Mutations in a nanobody against a DUF1573 domain-containing protein

The target is a DUF1573 domain-containing protein from Bacteroidota.

Target sequence: MTPNSPISTGEGDAPVTPVGPTTNMTFDEMTFDFGTVNDGEKVRHAYKFKNTGNEPLIISNATGSCGCTVPQWPQDPIAPGATGEIMVEFDSKNKPGRQTKTVTITANTNPVTTRLTITGEVAGGAAVQ

Starting nanobody, numbered sequentially along the chain: QVQLVESGGGVVQAGGSLRLSCAASGSDSYIYRMAWYRQAPGNVRRLVAAIIVFDGTPNYEDSVRGRFTISRDNAENTVSLQMNSLKPEDTAIYYCNVRYLDLSSGRVKESWGQGTQVTVSS

The predicted pose of the binder on its target:
């Protein structure tokens, strides 16, 4: 059966066969724990990577698991052996407690998707009455 | 150097449709992004839609989302813009654009088409 929706709900839903050459994108770390922040604070983290393959690396998209998690990524090709970063901002407003959010990156790699994780504790839960 | 040839412009009444096409040619080039821009009289050239070649991921300017569809031909190096529900404010010269890696120099470059007029009468 052919899938009829491009809507992603997680890993394994990227049916795209890349056109042209592929490469490898290797991250220094794929999970960042921001520790504890207060409700309303914004957390920013750069996920650093290297193009460890032999072809230009193209990133077509990066999407957070919620509107509170916003990625930015390089728009131009990353040459073999060159480095880059995915900048991720998490807005903790109205999100007390343990938070785990993901960013899904689509690139000319095999597989075409890579997941990054940002996690931590948001202090400032509701007062007990 | 990548050369571009646009076609498909013309005059159409509001609510109508047009399909623009752009063929790219050239050697020693890895085209990674194809796009359409437009320029209305007295305005700067602005992005309308772009598509990433390796996976077909599109991006649209807000005013055209849901009305315009960018697509790439399976023969590669050809990009089309299907423009539906056209409005007088869509009147502009439409330009094909590609971004590519010049394989001989390793540098990122852009090429532009000559432009095709789209006129939407009310």
């Amino acid at each position: 059966m052919t899938p009829n929706s491009p809507i992603s709900t997680g890993e394994g839903d990227a049916p795209v066969t890349p056109v042209g050459p592929t490469t490898n994108m290797t991250f220094d770390e794929m999970t960042f724990d921001f520790g504890t922040v207060n409700d309303g604070e914004k957390v920013r983290h750069a996920y650093k990577f290297k193009n460890t393959g032999n072809e230009p690396l193209i990133i077509s998209n990066a999407t957070g698991s919620c509107g509170c998690t916003v990625p930015q990524w390089p728009q131009d090709p990353i040459a073999p052996g060159a480095t880059g970063e995915i900048m991720v901002e998490f807005d903790s407003k109205n999100k007390p407690g343990r938070q785990t959010k993901t960013v899904t990156i689509t690139a000319n790699t095999n597989p075409v998707t890579t997941r990054l994780t940002i996690t931590g504790e948001v202090a400032g839960g509701a007062a007990v009455q | 150097q990548v050369q571009l040839v646009e076609s498909g412009g013309g005059v159409v009444q509001a609510g109508g449709s047009l399909r623009l096409s752009c063929a790219a040619s050239g050697s020693d080039s890895y085209i990674y992004r194809m796009a359409w821009y437009r320029q209305a009289p007295g305005n700067v050239r602005r992005l309308v839609a772009a598509i990433i070649v390796f996976d077909g991921t599109p991006n649209y300017e807000d005013s055209v989302r849901g009305r315009f569809t960018i697509s790439r031909d399976n023969a590669e190096n050809t990009v089309s813009l299907q423009m539906n529900s056209l409005k007088p404010e869509d009147t502009a010269i439409y330009y094909c654009n590609v971004r590519y890696l010049d394989l001989s120099s390793g540098r990122v470059k852009e090429s532009w088409g000559q432009g095709t007029q789209v006129t939407v009468s009310s």

Every structure and binding effect described here was computed by a model, and none was measured in a laboratory.

The first variant, made on the starting design, carried three mutations: tyrosine 30 to phenylalanine, valine 108 to alanine and lysine 109 to glutamate. Tyr30, in CDR1, packed on the target's Pro21, Pro56 and Ile58. Val108, in CDR3, packed on the target's Pro77, while its neighbour Lys109 had no steady contact. Assessed together, the three mutations gave a binder predicted to underperform the running best by a wide margin, so the starting design stayed in place. The model could not settle on a reliable placement for the variant. Because the mutations came together, the failure cannot be assigned to any one of them, and the contacts alone do not explain it.

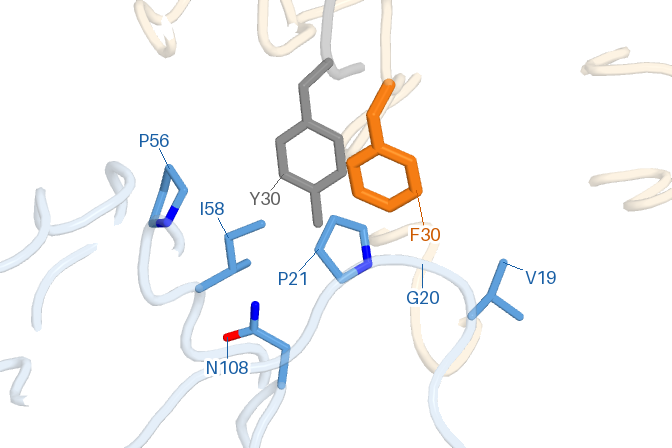
Tyrosine 30 to phenylalanine, with the old side chain in gray, the new one in orange and target residues including Pro21, Pro56 and Ile58 in blue. Here and below, any dashes link polar atoms that lie close in one sampled model; the discussion ignores those that don't recur across predictions.

The second variant changed tyrosine 32 to glutamate. Tyr32, also in CDR1, packed on the target's Ile58 and Pro77 and hydrogen-bonded to its Asp76. The complex between the target and this variant was predicted to bind far less tightly than the running best, which was kept. No dependable interface was modelled. A likely reason is charge: glutamate is negative, and so is the neighbouring Asp76 of the target.

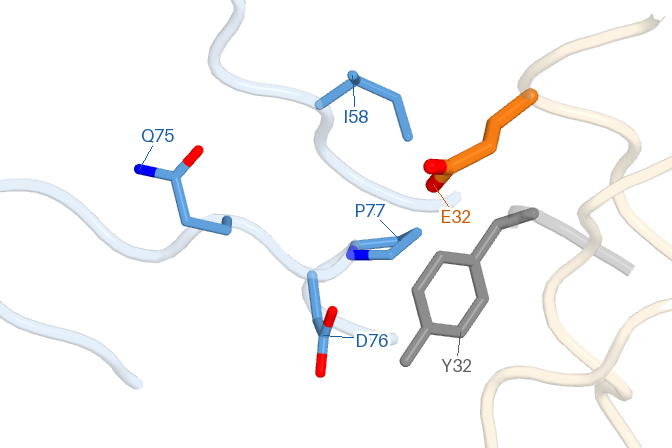
Tyrosine 32 to glutamate, beside the target's Ile58, Gln75, Asp76 and Pro77.

The third variant paired isoleucine 52 to leucine with valine 108 to asparagine. Ile52, in CDR2, packed on the target's Ser60, and Val108 packed on Pro77. A quick pass on the pair suggested serious harm to predicted binding, and the running best was unchanged. Neither new residue could be placed with confidence. Asparagine is polar and may suit the proline surface poorly, but leucine changed at the same time, so the blame cannot be divided.

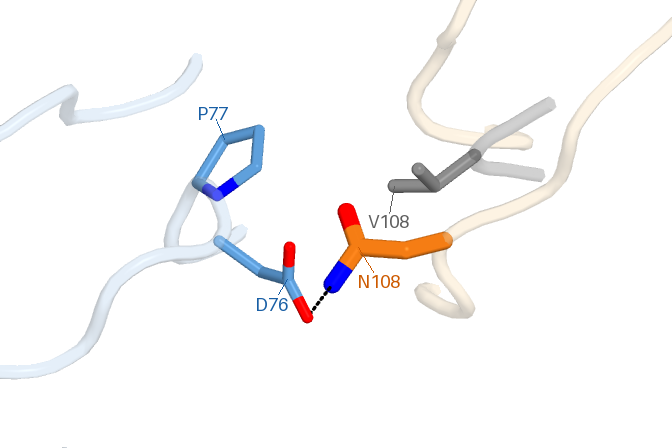
Valine 108 to asparagine, with the target's Asp76 and Pro77.

The fourth variant combined tyrosine 30 to phenylalanine, threonine 57 to arginine and glycine 106 to asparagine. Tyr30 had the contacts already described, Thr57 in CDR2 only grazed the target's Ser60, and Gly106 in CDR3 had no steady contact. Assessed as a set, these mutations gave a binder predicted to outperform the running best, and all three were carried forward. Phe30 kept the packing on Pro21, Pro56 and Ile58. Arg57 now packed on Ser60 and Asn61, Asn106 still made no steady contact, and Tyr32 lost its hydrogen bond to Asp76. The longer arginine probably helped by reaching more of the target, though nothing here separates its effect from the other two.

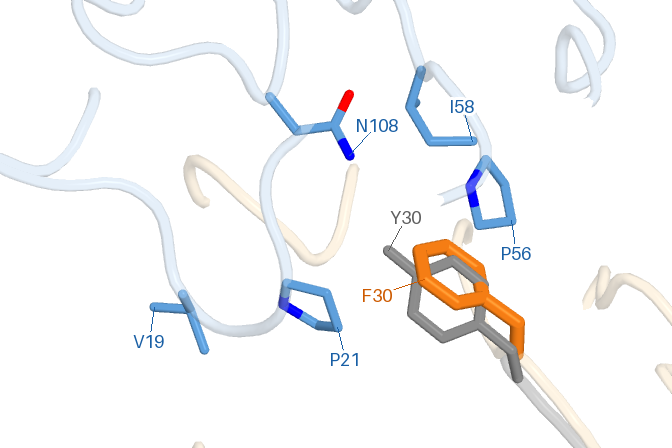
Tyrosine 30 to phenylalanine in the variant that also carried the mutations at 57 and 106, with the target's Val19, Pro21, Pro56, Ile58 and Asn108.

The fifth variant changed phenylalanine 54 to methionine. Phe54, in CDR2, packed on six target residues, Pro18, Ile58, Ser60, Thr106, Ala107 and Asn108, and its backbone hydrogen-bonded to the backbone of Val19. The complex with the methionine variant was predicted to bind far less tightly than the running best, so Phe54 was retained. The model gave no trustworthy interface. Methionine is nonpolar too, which suggests that the flat aromatic ring, and not greasiness alone, matters here.

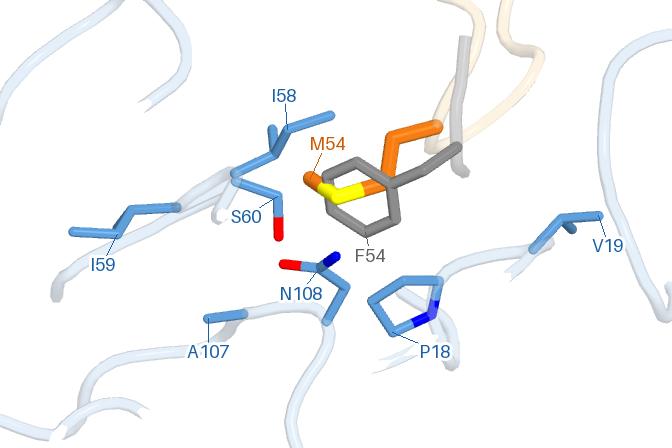
Phenylalanine 54 to methionine, among target residues including Pro18, Val19, Ile58, Ser60, Ala107 and Asn108.

The sixth variant changed aspartate 55 to proline. Asp55, in CDR2, packed on the target's Pro15 and hydrogen-bonded to its Ser60. A quick pass on this mutation suggested that it would hurt predicted binding, plainly but not drastically, and aspartate was kept. Pro55 still packed on Ser60, but the whole binder shifted. Leu101 and Asn106 gained packing on the target's Ala79, while Phe30 lost Pro21, Tyr32 lost Ile58 and Ile52 lost Ser60. The likely cause is that proline's side chain cannot make the hydrogen bond that aspartate made.

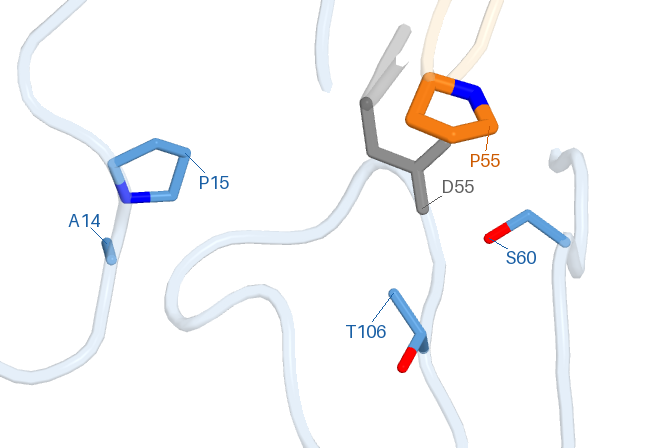
Aspartate 55 to proline, near the target's Ala14, Pro15, Ser60 and Thr106.

The seventh variant changed isoleucine 52 to phenylalanine, at the CDR2 position that packed on the target's Ser60. Assessed alone, the mutation gave a binder predicted to underperform the running best by a large margin, and Ile52 stayed. No convincing arrangement was found. Phenylalanine is bulkier than isoleucine and may not fit the space available.

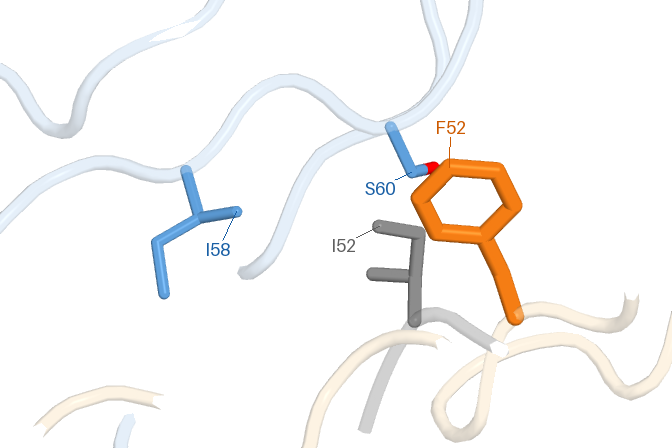
Isoleucine 52 to phenylalanine, beside the target's Ile58 and Ser60.

The eighth variant changed phenylalanine 54 to tyrosine, which keeps the ring and adds a hydroxyl group. Phe54 still had its broad packing and its backbone hydrogen bond to Val19. The complex with the tyrosine variant was predicted to bind much less tightly than the running best, so the mutation was dropped. Again the model could not place the binder reliably. The extra polar group may have no room in so closely packed a spot.

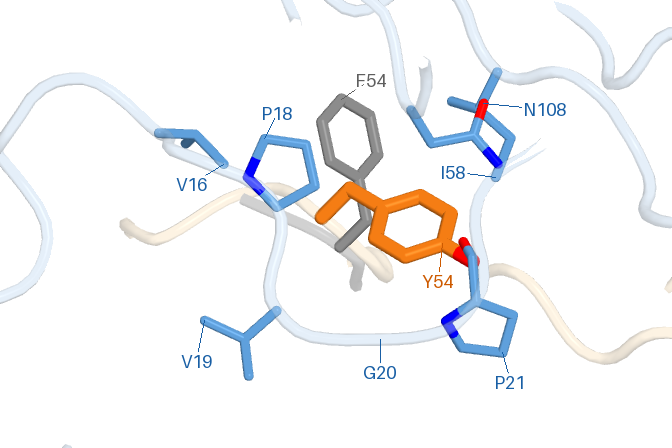
Phenylalanine 54 to tyrosine, with target residues including Pro18, Val19, Pro21, Ile58 and Asn108.

The ninth variant changed three nonpolar residues to smaller or differently shaped ones: phenylalanine 30 to isoleucine, isoleucine 52 to valine and phenylalanine 54 to valine. Phe30 packed on Pro21, Pro56 and Ile58, Ile52 on Ser60, and Phe54 across its six neighbours. A quick pass on the trio suggested severe damage to predicted binding, and none was carried forward. All three contact sets lacked a confident replacement. Removing two aromatic rings probably left too little packing, but the share of each mutation is unknown.

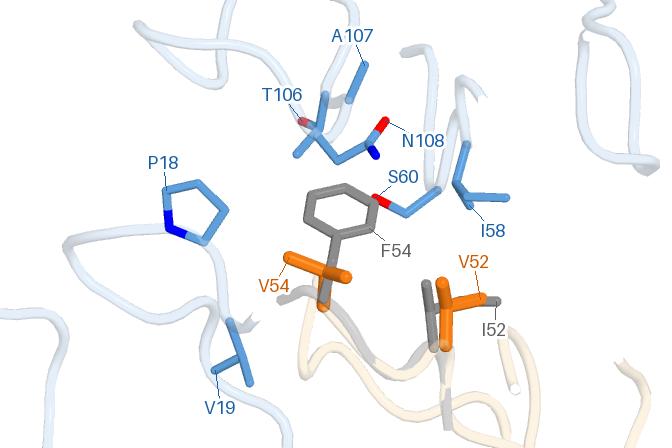
Phenylalanine 54 to valine and isoleucine 52 to valine, laid onto the earlier design's pose, near target residues including Val19, Ile58, Ser60 and Ala107.

The tenth variant changed tyrosine 32 to isoleucine. By this stage Tyr32 packed on the target's Ile58 and Pro77 without the hydrogen bond to Asp76. Assessed alone, the mutation gave a binder predicted to fall far short of the running best, and tyrosine remained. No firm pose emerged. Isoleucine brings no charge, so repulsion cannot be the reason here; loss of the aromatic ring could account for this result and may have contributed to the glutamate result as well.

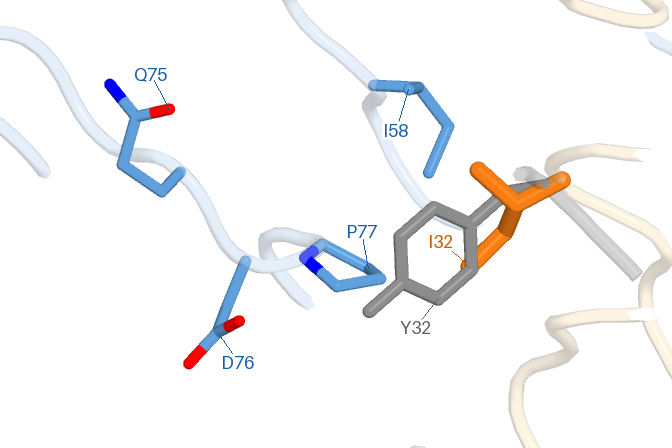
Tyrosine 32 to isoleucine, beside the target's Ile58, Gln75, Asp76 and Pro77.

The eleventh variant changed phenylalanine 30 to valine, testing this position alone. Phe30 packed on Pro21, Pro56 and Ile58 of the target. The complex with the valine variant was predicted to bind far less tightly than the running best, so phenylalanine was kept. The model reached no secure interface. Valine is smaller and has no ring, and it probably cannot cover the same three residues.

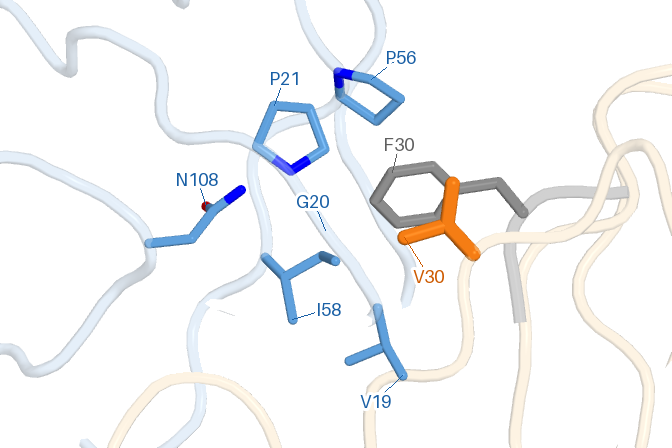
Phenylalanine 30 to valine, with target residues including Val19, Pro21, Pro56 and Ile58.

The twelfth variant changed glycine 56 to arginine. Gly56, in CDR2, made no steady contact with the target. A quick pass on this mutation suggested that it would hurt predicted binding badly, and glycine stayed. No reliable pose was obtained. The contacts do not explain the loss, although a large side chain where there had been none may have disturbed the loop or its fit.

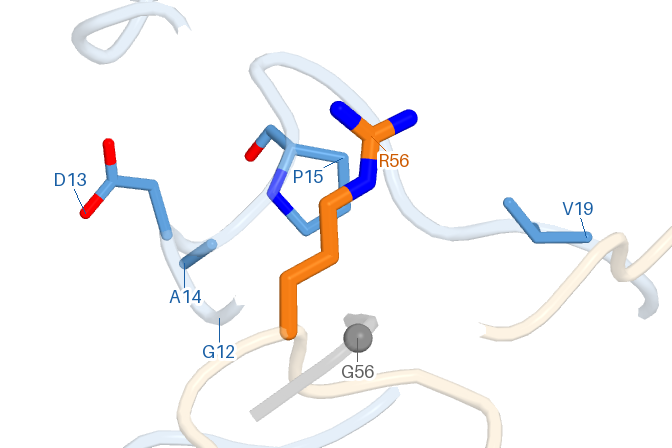
Glycine 56 to arginine, laid onto the earlier design's pose, near the target's Gly12, Asp13, Ala14, Pro15 and Val19.

The thirteenth variant changed valine 108 to alanine, this time alone. Val108 now packed on the target's Asp76 and Pro77. Assessed in this background, the mutation gave a binder predicted to outperform the running best, and Ala108 was carried forward. Ala108 kept Asp76 but lost Pro77, and the pose shifted. Asp55 gained packing on Val16 and Ser60, while Arg57 gained Val16 and gave up Ser60 and Asn61. The smaller side chain may have let the binder settle differently. Phe30 and Ala108 had both appeared in the poor first variant, which casts some suspicion on Glu109, but the background had changed too.

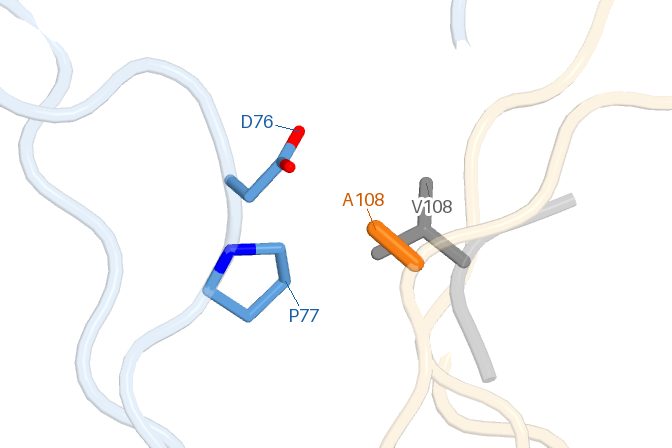
Valine 108 to alanine, with the target's Asp76 and Pro77.

The fourteenth variant paired proline 58 to threonine with leucine 101 to methionine. Pro58, in CDR2, had a backbone-to-backbone hydrogen bond with the target's Glu11, and Leu101, in CDR3, packed on Pro56 and Pro77. The complex with this variant was predicted to bind more tightly than the running best, and both mutations were kept. Thr58 made no steady contact, so the bond to Glu11 was gone. Met101 held both prolines and added Ala79. The pose shifted again: Arg57 returned to Ser60 and Asn61 and left Val16, Asp55 lost its packing on Val16 and Ser60, and Leu103 gained Pro56. Methionine's longer, flexible side chain may explain the added reach, but the two mutations were not separated.

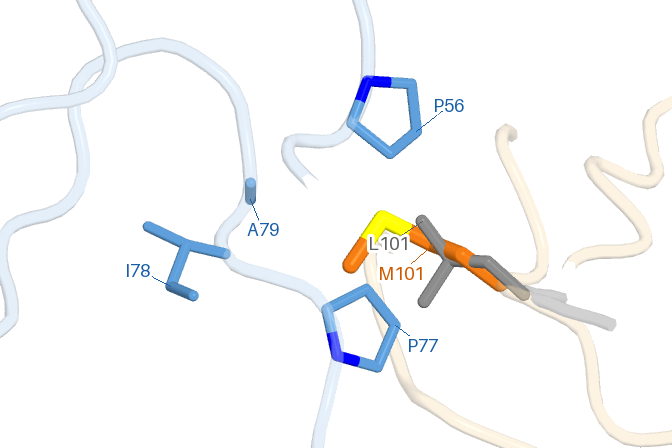
Leucine 101 to methionine, beside the target's Pro56, Pro77, Ile78 and Ala79.

The fifteenth variant changed phenylalanine 54 to leucine. Phe54 packed on Ile58, Ser60, Thr106, Ala107 and Asn108 and kept its backbone hydrogen bond to Val19. A quick pass on this mutation suggested a large loss of predicted binding, and phenylalanine stayed. Leu54 packed only on Ala107 and Asn108, and the bond to Val19 disappeared. Ile52 lost Ser60, Asn74 lost Val19 and Ala108 lost Pro77. Arg57 gained a hydrogen bond to the backbone of Ser60, evidently too little to compensate. Leucine lacks the ring and probably fills the site less well.

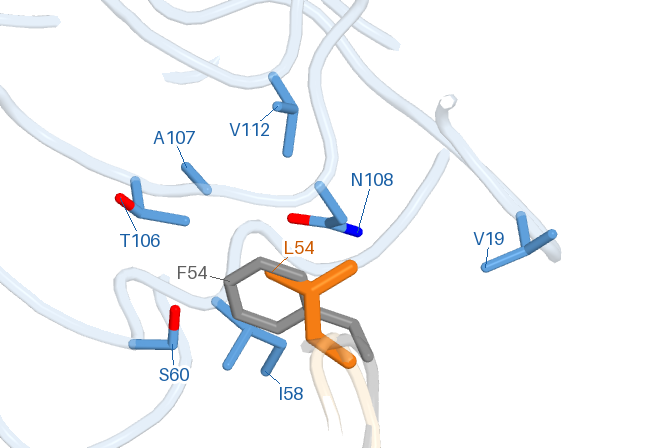
Phenylalanine 54 to leucine, among target residues including Val19, Ile58, Ser60, Thr106, Ala107 and Asn108.

The sixteenth variant returned to phenylalanine 54 to tyrosine, now in the improved background, where Phe54 had the same contacts as in the leucine comparison. Assessed here, the mutation gave a binder predicted to underperform the running best by a wide margin, so it was not kept. Once more there was no dependable pose. The added hydroxyl remains the simplest explanation, since the ring itself was preserved.

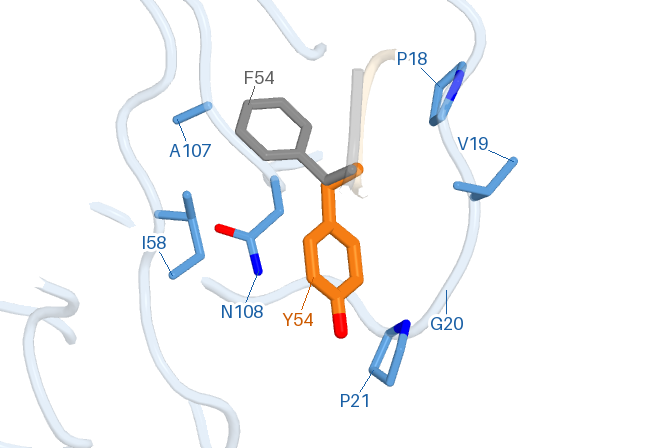
Phenylalanine 54 to tyrosine in the later background, with target residues including Pro18, Val19, Pro21, Ile58, Ala107 and Asn108.

The overall best was therefore the fourteenth variant, predicted to be far better than the starting design, with a confidently modelled interface. It differs from the start by phenylalanine 30, arginine 57, threonine 58, methionine 101, asparagine 106 and alanine 108.

Best nanobody: QVQLVESGGGVVQAGGSLRLSCAASGSDSFIYRMAWYRQAPGNVRRLVAAIIVFDGRTNYEDSVRGRFTISRDNAENTVSLQMNSLKPEDTAIYYCNVRYMDLSSNRAKESWGQGTQVTVSS

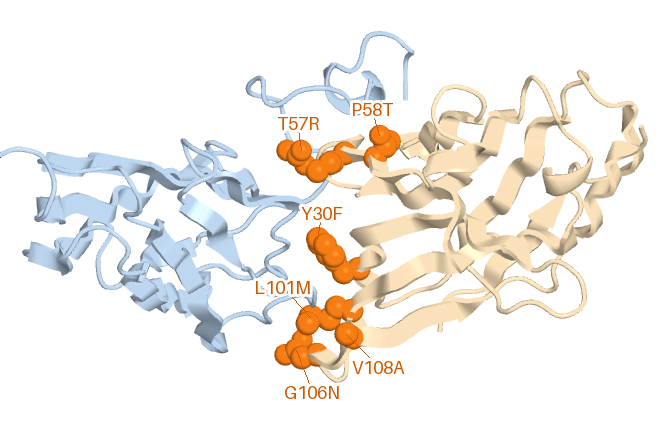
The whole final complex, with the target in pale blue, the binder in pale orange and the side chains that differ from the start as orange spheres.

The predictions favor a binder that lays aromatic and nonpolar side chains against the target's Pro21, Pro56, Ile58 and Pro77, with a few polar contacts around Ser60. Position 54 is the most demanding. It favors phenylalanine: methionine, leucine and tyrosine each failed there alone, and valine failed in company. Position 30 also favors an aromatic residue. Valine failed there alone, while phenylalanine served well in a successful combination, though its advantage over tyrosine was never isolated. Position 32 favors tyrosine over glutamate or isoleucine, and its packing seems to matter more than its hydrogen bond to Asp76, which was absent from the better designs.

Position 52 favors isoleucine. Phenylalanine failed there alone, whereas leucine and valine failed only alongside other mutations. Position 55 favors aspartate, which can hydrogen-bond to Ser60, over proline. Position 56 is best left as glycine, at least in preference to arginine. At position 57 a long, positive arginine looks useful: in the final model it packs on Ser60 and Asn61 and forms a salt bridge with the target's Asp13, but it arrived with two other mutations. Position 108 favors small alanine over valine in the improved background, and methionine at 101 is promising but untested by itself. The changes to avoid are those that shrink or remove the aromatic rings at 30, 32 and 54, add a hydroxyl at 54, or put a negative charge at 32 near Asp76.